Interviewer: An isoleucine on a short helix stands out among polar neighbours at this site. It belongs to a peptidase C-terminal archaeal/bacterial domain-containing protein from Pseudomonadota, facing a minibinder.

Target sequence: MIKSLTVSMAMLALVAPALAQDGIRIVAVQFARGASSAAMKGSIKGDEAVDYTVRVRAGQTLTVRLTTGNRSGYFNVTAPGADVAIFNGSISGKRFSVTIPSTGTYVVRVYLMRNAARRNDTANYTLNVAIL

Starting binder: VPKEIIIDLSKVFDGKPVEFKYKDRKSQDLTVIFSNGKKLIIDGEKGIVTVDGKIIKIDPDKYQLKKEGDKLVYKLID

Structure prediction before any mutation:
């Protein structure tokens, strides 16, 4: 295991212009110069979702973590061009860390689980994305 | 009502789970493909688990599915 002390690099999340697709906001993940991670704050309510796009090369480790006060807030990860997810957070938890086999744009979708979405709950969250 | 309902993927079929397919929507849809070609299919919206043509209904408003190793565990959320 590598010493993880190596950096809490100052994590700067730049808000890219969001593009709506199927009623879902799209945000491109951007890293500050020299940084390998980003933290993005957001808020979703009810049926809202946000898609975070991140470019990853094969052999890099993509790490995603969601922190929220609403226990029903989750994220899924979808590989480039796929219509199925490689990770469903509602089933598998709030942390994803995988060495990526194929270069491309991965999509991290943040959403509320169905019961919370139906109750029109709000989730305020921080999404942490790292490429190592 | 039970606190947990467990599906042990190592014991469902004569074969091992080799692929997990999820949907990218806010449901717990899951297809598990086994080495012998058989499938376990979960419709997360309807709460229907299909195992070798047999149907098991698990209330999606009362149970949340978690994956714990080789087990799918429905945990009571109320």
């Amino acid at each position: 295991m590598i010493k993880s002390l190596t950096v809490s690099m100052a994590m700067l999340a730049l808000v890219a212009p969001a593009l709506a697709q199927d009623g879902i906001r799209i945000v491109a993940v951007q890293f500050a110069r020299g940084a390998s991670s980003a933290a993005m704050k957001g808020s979703i309510k009810g049926d809202e979702a946000v898609d975070y796009t991140v470019r990853v090369r094969a052999g890099q480790t993509l790490t995603v973590r969601l922190t929220t006060g609403n226990r029903s807030g989750y994220f899924n990860v979808t590989a480039p061009g796929a219509d199925v997810a490689i990770f469903n957070g509602s089933i598998s938890g709030k942390r994803f860390s995988v060495t990526i086999p194929s270069t491309g744009t991965y999509v991290v979708r943040v959403y509320l689980m169905r019961n919370a979405a139906r109750r029109n709950d709000t989730a305020n969250y921080t999404l942490n994305v790292a490429i190592l | 009502v039970p606190k947990e309902i467990i599906i042990d993927l190592s014991k469902v079929f004569d074969g091992k789970p080799v692929e997990f397919k999820y949907k990218d929507r806010k449901s717990q849809d899951l297809t598990v493909i086994f080495s012998n070609g058989k499938k376990l299919i979960i419709d997360g919206e309807k709460g229907i688990v299909t195992v070798d043509g047999k149907i098991i209904k698990i209330d999606p408003d009362k149970y949340q599915l978690k994956k714990e190793g080789d087990k799918l565990v429905y945990k009571l959320i109320d």

How do they meet?

Designer: All structures and binding outcomes here come from computation, and none is a measurement. That isoleucine is the target's Ile91, touched by binder Tyr22, Gln28 and Leu65. The binder loop from Tyr22 to Gln28 runs across the site, while binder Glu45 and Asp61 pair with target arginines. Each candidate is compared with the parent, the best binder so far.

Interviewer: We begin with binder arginine 25 to serine and lysine 26 to arginine. Arg25 grazes target Asn76 and Tyr111, while Lys26 rests on Tyr111 and hydrogen-bonds to the Asp47 backbone. What happens?

Designer: There is a large predicted gain, and this candidate becomes the parent. Ser25's backbone hydrogen-bonds to target Asn76 and Asn88. Arg26 bonds to the backbones of target Asp47, Leu112 and Arg114, and lies against Tyr111, Met113 and Ala117. A smaller residue may let the loop settle while arginine offers more donors, though neither substitution earns the credit alone.

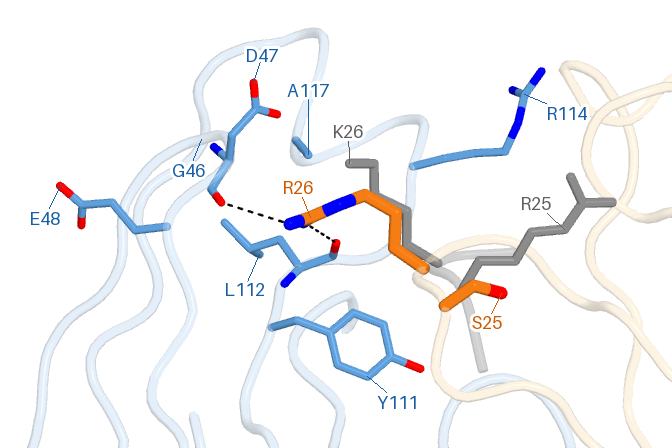
Arginine 25 to serine and lysine 26 to arginine, with old side chains gray, new ones orange, and target residues including Asp47, Tyr111 and Arg114 blue. In every panel, a dashed line is a polar contact in that particular model; the discussion ignores those that don't recur across predictions.

Interviewer: Binder Leu65 sits on a strand, against target Ile91. What about leucine 65 to valine?

Designer: Predicted binding is essentially unchanged, so the parent stays. Valine only brushes target Ser90 and Ile91. New hydrogen bonds, such as binder Tyr22 to target Ser92, may offset the looser fit.

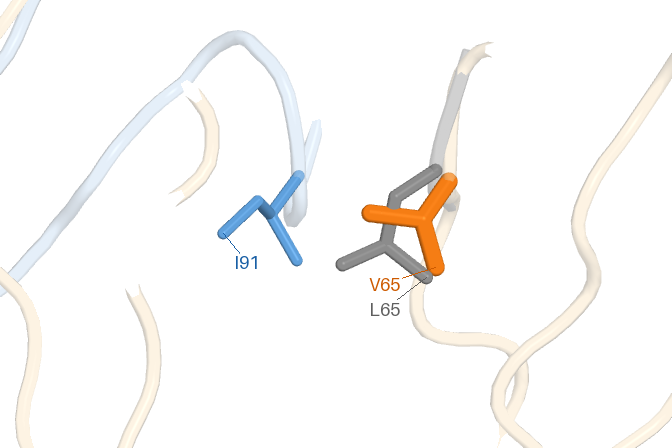
Leucine 65 to valine beside target Ile91.

Interviewer: Binder Glu45, in a loop, forms salt bridges with target Arg114 and Arg118. And glutamate 45 to aspartate?

Designer: The modelled interface deteriorates. Aspartate holds Arg114 but loses Arg118. The charge is the same, so its shorter reach is the likely cause.

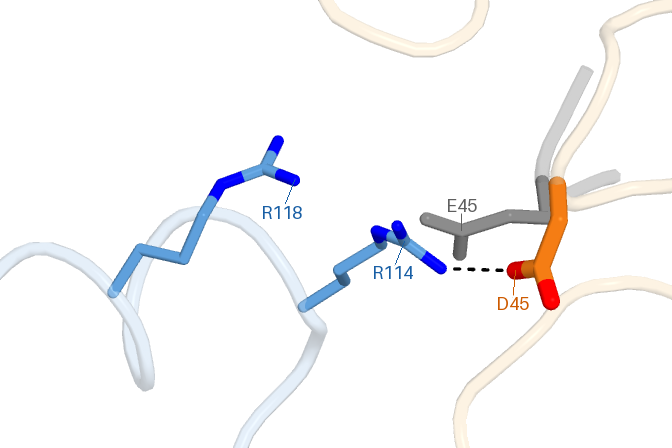
Glutamate 45 to aspartate with target Arg114 and Arg118.

Interviewer: Binder Arg26 spans target Asp47 and the stretch from Tyr111 to Ala117. How does arginine 26 to glutamine fare?

Designer: It is predicted to diminish binding. Glutamine still lies against target Tyr111 and Arg114 and bonds to the Leu112 backbone, but lets go of Asp47. Shorter and neutral, it apparently bridges the site less well.

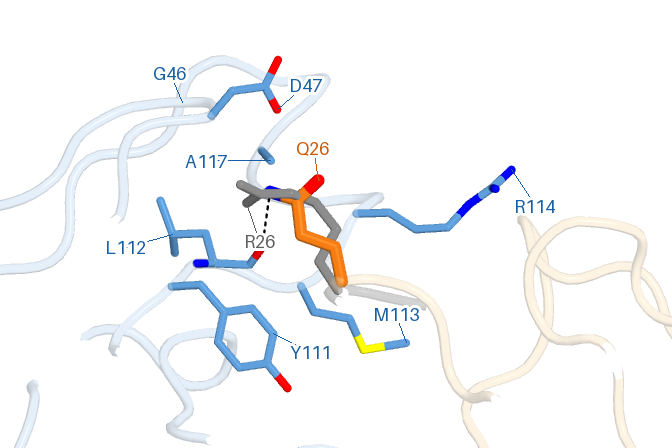
Arginine 26 to glutamine among target Asp47, Tyr111, Leu112 and Arg114.

Interviewer: Binder Gln28 hydrogen-bonds to the side chain and backbone of target Ser90, and leans on Ile91. What does glutamine 28 to threonine do?

Designer: It brings a large predicted loss. Threonine keeps the Ile91 contact but forms neither bond to Ser90. Its hydroxyl probably cannot reach where the amide does.

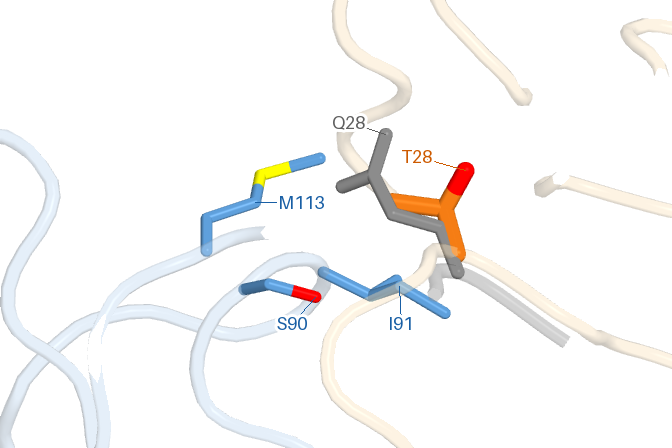
Glutamine 28 to threonine near target Ser90, Ile91 and Met113.

Interviewer: Take arginine 26 to threonine, replacing the binder's link to target Asp47, Leu112 and Arg114.

Designer: Predicted binding is sharply reduced. Only the contact with target Tyr111 survives. This short, branched side chain seems unable to reach the backbone groups that arginine engages.

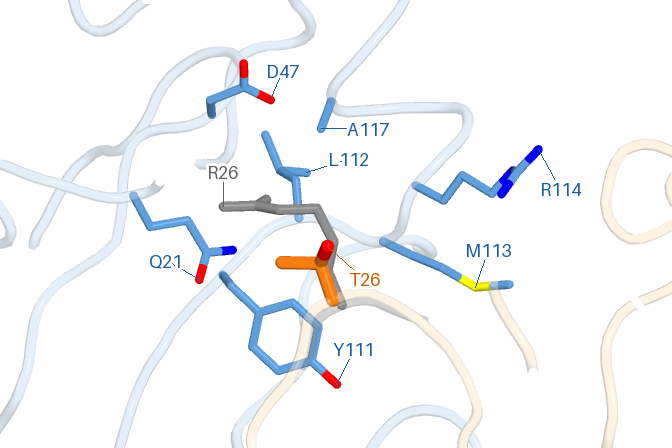
Arginine 26 to threonine with target Asp47, Tyr111, Leu112 and Arg114.

Interviewer: Now tyrosine 22 to methionine with aspartate 24 to glycine. Binder Tyr22 covers target Ala85, Asn88 and Ile91. Asp24 bonds to target Asn76 and Thr78 and pairs with Arg109.

Designer: The pair gives a predicted loss. Methionine keeps a backbone bond to Ala85 but leaves Ile91, and glycine retains only a backbone bond to Asn76. The missing ring, the missing charge or a floppier loop could each contribute.

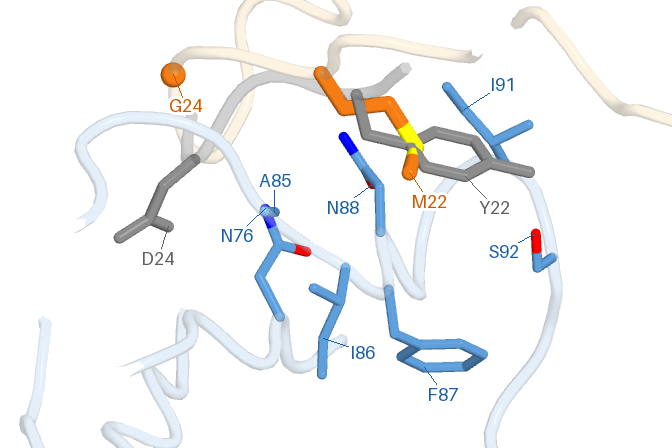
Tyrosine 22 to methionine and aspartate 24 to glycine near target Asn76, Ala85, Asn88 and Ile91.

Interviewer: Binder Lys39, on a strand, has no lasting contact with the target. What comes of lysine 39 to alanine?

Designer: The prediction hardly moves, and the parent stays. Alanine makes no lasting contact either, so this side chain probably contributes little to the interface.

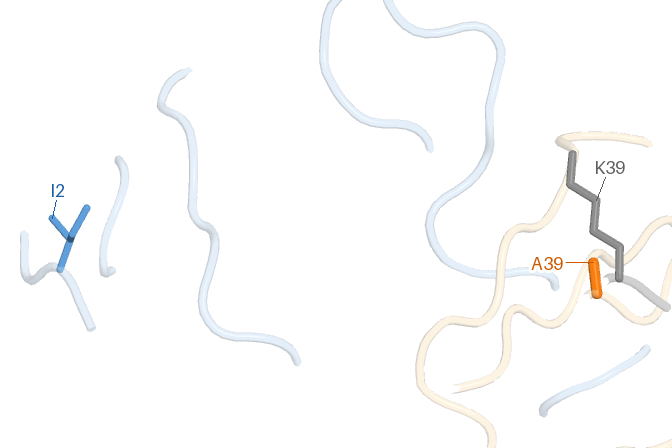
Lysine 39 to alanine with target Ile2.

Interviewer: Binder Lys23 hydrogen-bonds through its backbone to target Asn88. What about lysine 23 to leucine?

Designer: Predicted binding is about the same, and lysine is kept. Leucine makes the same bond, which suggests that the main chain does the work here.

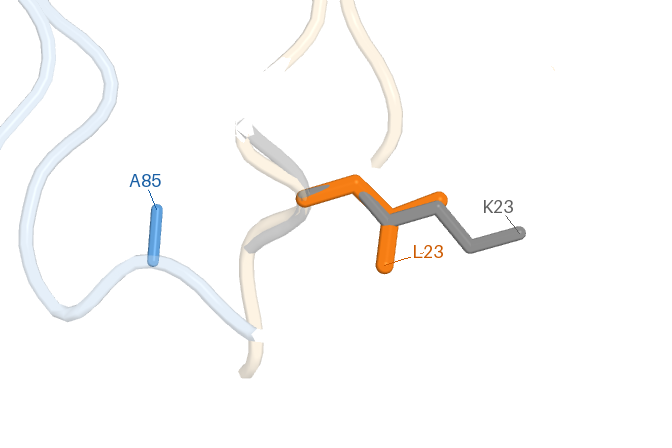
Lysine 23 to leucine near target Ala85.

Interviewer: Consider arginine 26 to methionine with glutamate 45 to proline. Binder Arg26 bonds to target Asp47, Leu112 and Arg114, and Glu45 pairs with Arg114 and Arg118.

Designer: The modelled interface deteriorates badly. Methionine lies against target Arg109 and Tyr111 without hydrogen bonds, and proline merely grazes Arg114. Both give up polar interactions, so the blame cannot be apportioned.

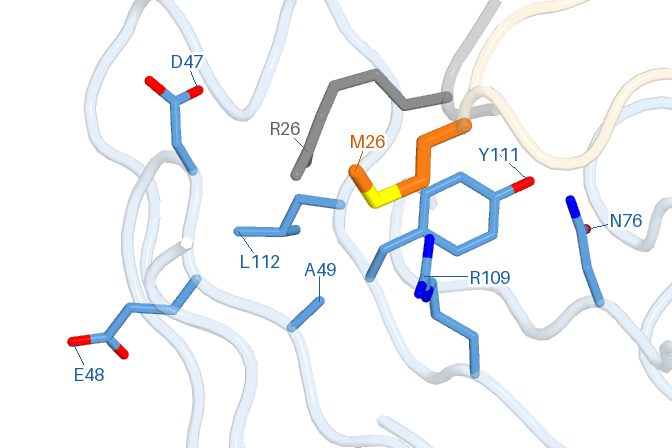
Arginine 26 to methionine near target Asp47, Arg109 and Tyr111.

Interviewer: And leucine 30 to methionine with glycine 37 to serine? Both are on binder strands, where Leu30 skims target Ile91 and Gly37 has no stable partner.

Designer: There is no clear predicted gain or loss, so neither is retained. Methionine settles against Ile91, while serine stays out of contact. That extra packing appears to add little.

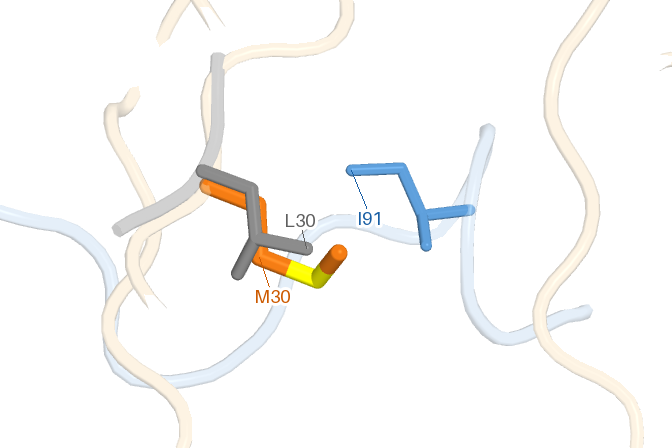
Leucine 30 to methionine beside target Ile91.

Interviewer: What does glutamine 28 to arginine do, where the binder's amide holds target Ser90 beside Ile91?

Designer: It is predicted to diminish binding greatly. No reliable bound arrangement emerges, so there are no contacts to interpret. A long, charged side chain may not fit there, but that is conjecture.

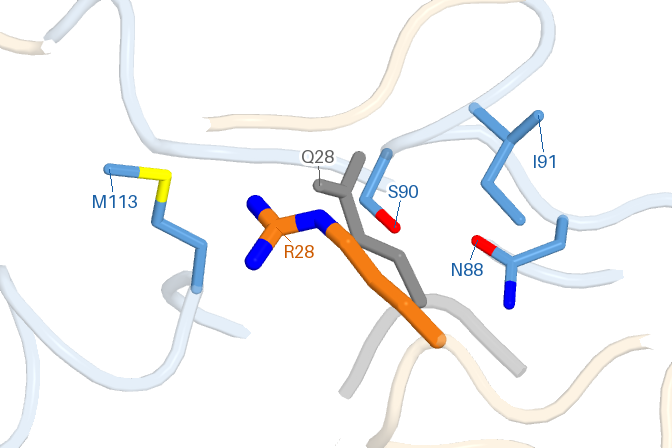
Glutamine 28 to arginine with target Asn88, Ser90, Ile91 and Met113.

Interviewer: Serine 25 to arginine restores the binder's starting residue. Ser25 bonds through its backbone to target Asn76 and Asn88.

Designer: The predicted loss is large. Arginine gains a salt bridge with target Asp22 and keeps Asn76, but binder positions 23 and 25 both lose Asn88. Its bulk probably displaces the loop. Arg26 is still present, so serine itself matters in this parent.

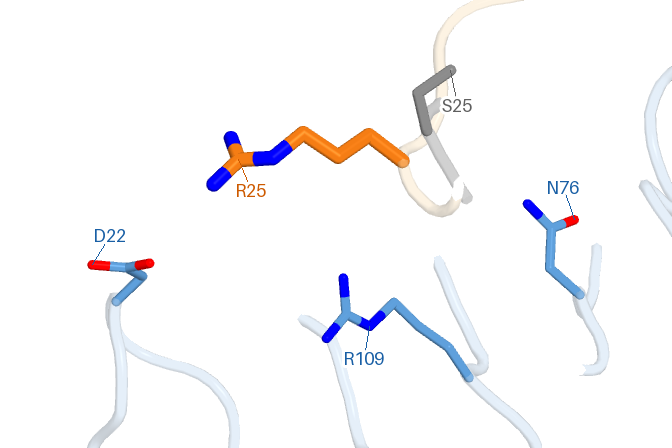
Serine 25 to arginine near target Asp22, Asn76 and Arg109.

Interviewer: What about leucine 30 to isoleucine, where the binder lightly touches target Ile91?

Designer: Predicted binding holds level, and leucine stays. Isoleucine touches Ile91 just as lightly, consistent with a peripheral position that accepts similar hydrophobic residues.

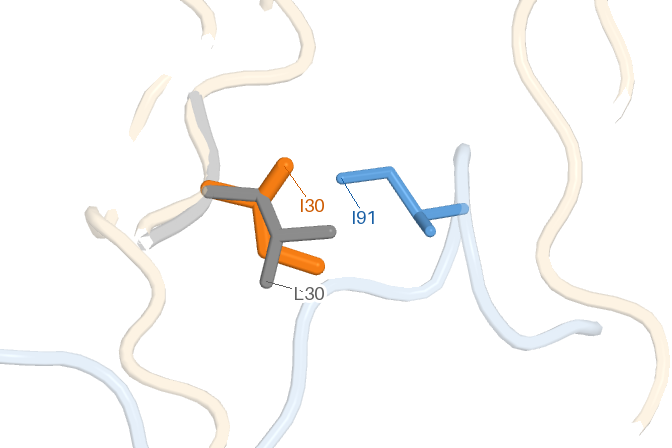
Leucine 30 to isoleucine beside target Ile91.

Interviewer: Here arginine 26 to glutamine comes with serine 27 to asparagine. Binder Arg26 links target Asp47, Leu112 and Arg114, while Ser27 just brushes Asn88 and Arg114.

Designer: Predicted binding is about unchanged, and the parent stays. Gln26 now bonds to target Asp47 and the Arg114 backbone, and Asn27 also bonds to Arg114. Since glutamine alone gives a predicted loss, asparagine seems to compensate, perhaps by steadying the loop.

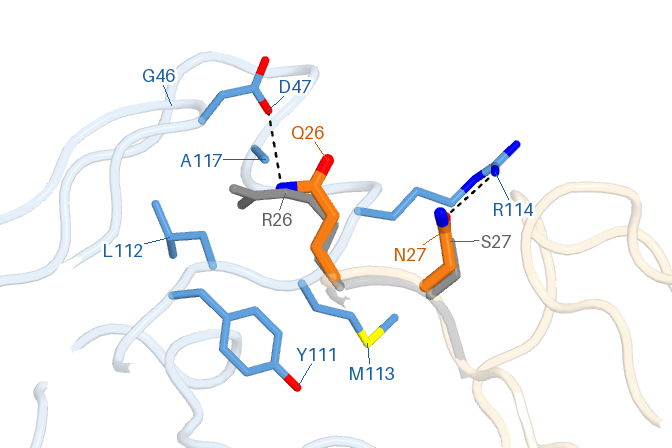
Arginine 26 to glutamine and serine 27 to asparagine near target Asp47, Tyr111 and Arg114.

Interviewer: How about glutamine 28 to methionine with lysine 67 to methionine? Binder Gln28 bonds to target Ser90, and strand residue Lys67 bonds backbone to backbone with Ile91.

Designer: The modelled interface deteriorates severely. Met67 keeps its backbone bond and adds packing against Ile91, but Met28 only skims Ser90 and Ile91. The missing amide is the likelier cause given the other position 28 candidates, although this pair cannot prove it.

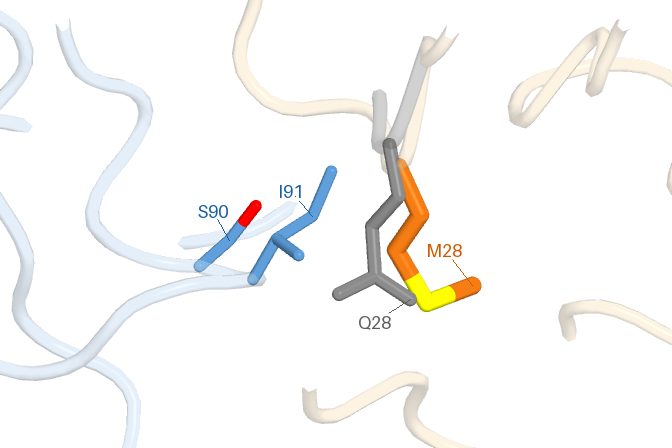
Glutamine 28 to methionine beside target Ser90 and Ile91.

Interviewer: Binder loop residues Asn36 and Gly44 have no persistent target contacts. What follows from asparagine 36 to aspartate with glycine 44 to alanine?

Designer: A large predicted loss. Neither new residue engages the target, so their contacts do not explain it. Elsewhere, binder Lys23 and Ser25 lose target Asn88, and Asp24 loses Asn76. Altered loop geometry is possible, since glycine allows backbone angles that alanine resists, but either substitution could be responsible.

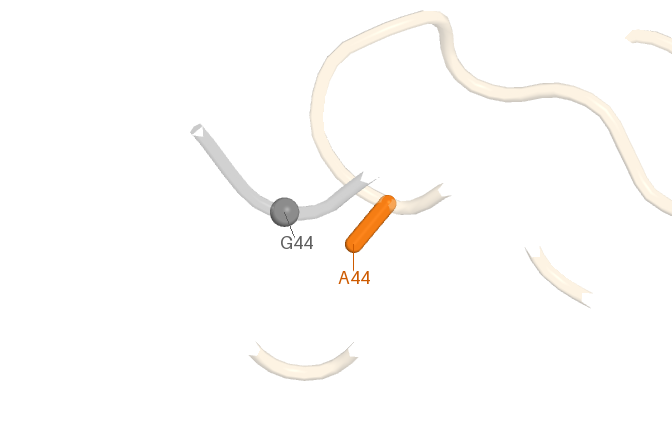
Glycine 44 to alanine, with no target residue near enough to draw.

Interviewer: Binder Leu65 rests against target Ile91. What does leucine 65 to tyrosine do?

Designer: It is predicted to boost binding, and this candidate becomes the parent. Tyrosine still rests on Ile91, while binder Lys66 now packs against target Tyr74 and Ser90, and Glu45 adds a backbone bond to Arg114. Binder Gln28 loses its bond to the Ser90 side chain, and Gln64 its bond to that residue's backbone. The ring may seat the strand better, which the small change to valine apparently does not.

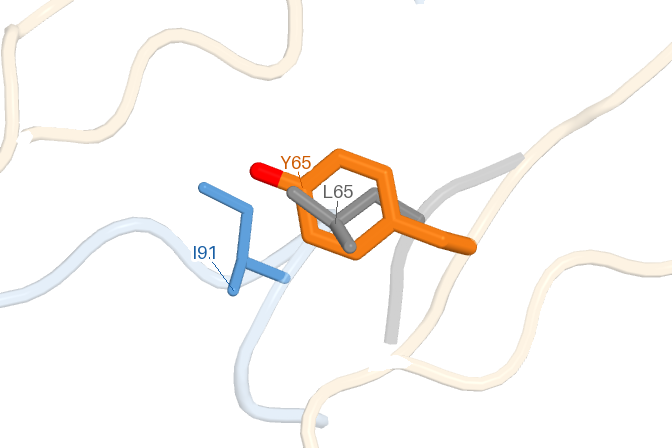
Leucine 65 to tyrosine beside target Ile91.

Interviewer: On this parent, what about tyrosine 22 to methionine alone? Binder Tyr22 lies over target Ala85, Asn88 and Ile91, with a backbone bond to Ala85.

Designer: Predicted binding is greatly reduced, and the model finds no dependable placement for the binder. The ring probably helps anchor the loop. The earlier candidate with Met22 suffers less, but it also carries Gly24 and has a different parent, so the penalty may depend on context.

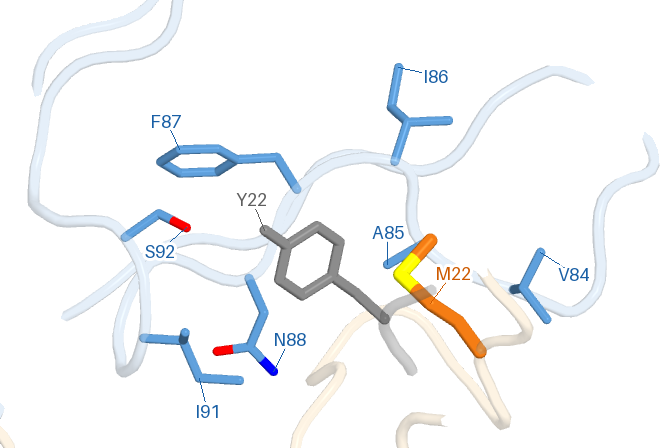
Tyrosine 22 to methionine, overlaid on the parent's pose, near target Ala85, Asn88 and Ile91.

Interviewer: Which design comes out best overall?

Designer: The one carrying arginine 25 to serine, lysine 26 to arginine and leucine 65 to tyrosine. It shows a large predicted gain over the start, with a confidently modelled interface.

Final binder: VPKEIIIDLSKVFDGKPVEFKYKDSRSQDLTVIFSNGKKLIIDGEKGIVTVDGKIIKIDPDKYQYKKEGDKLVYKLID

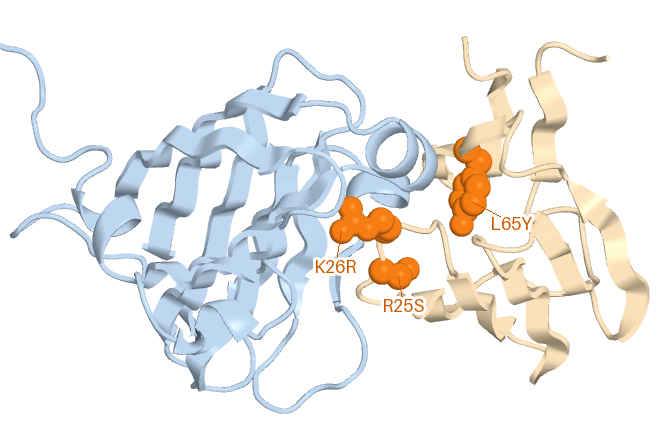
The whole final complex, with the target pale blue, the binder pale orange and side chains that differ from the start as orange spheres.

Interviewer: So what does this target want from a binder?

Designer: The predictions favor a loop whose backbone lies close to target Asn76 and Asn88, with a small serine at binder position 25. At 26 they favor arginine, reaching the target backbone at Asp47 and Leu112, although glutamine is tolerated alongside Asn27. Around target Ile91 they favor binder tyrosines at 22 and 65, with Gln28 bonding to the Ser90 backbone. Binder Glu45 has the length to reach target Arg114 and Arg118. Binder Asp24 and Asp61 also meet target arginines, though neither is tested alone.

Binder positions 23, 30, 37 and 39 tolerate the substitutions tried. The predictions argue against arginine at 25, threonine at 26, replacing Tyr22 or Gln28, shortening Glu45, and combining Asp36 with Ala44, even though those two lie outside the interface.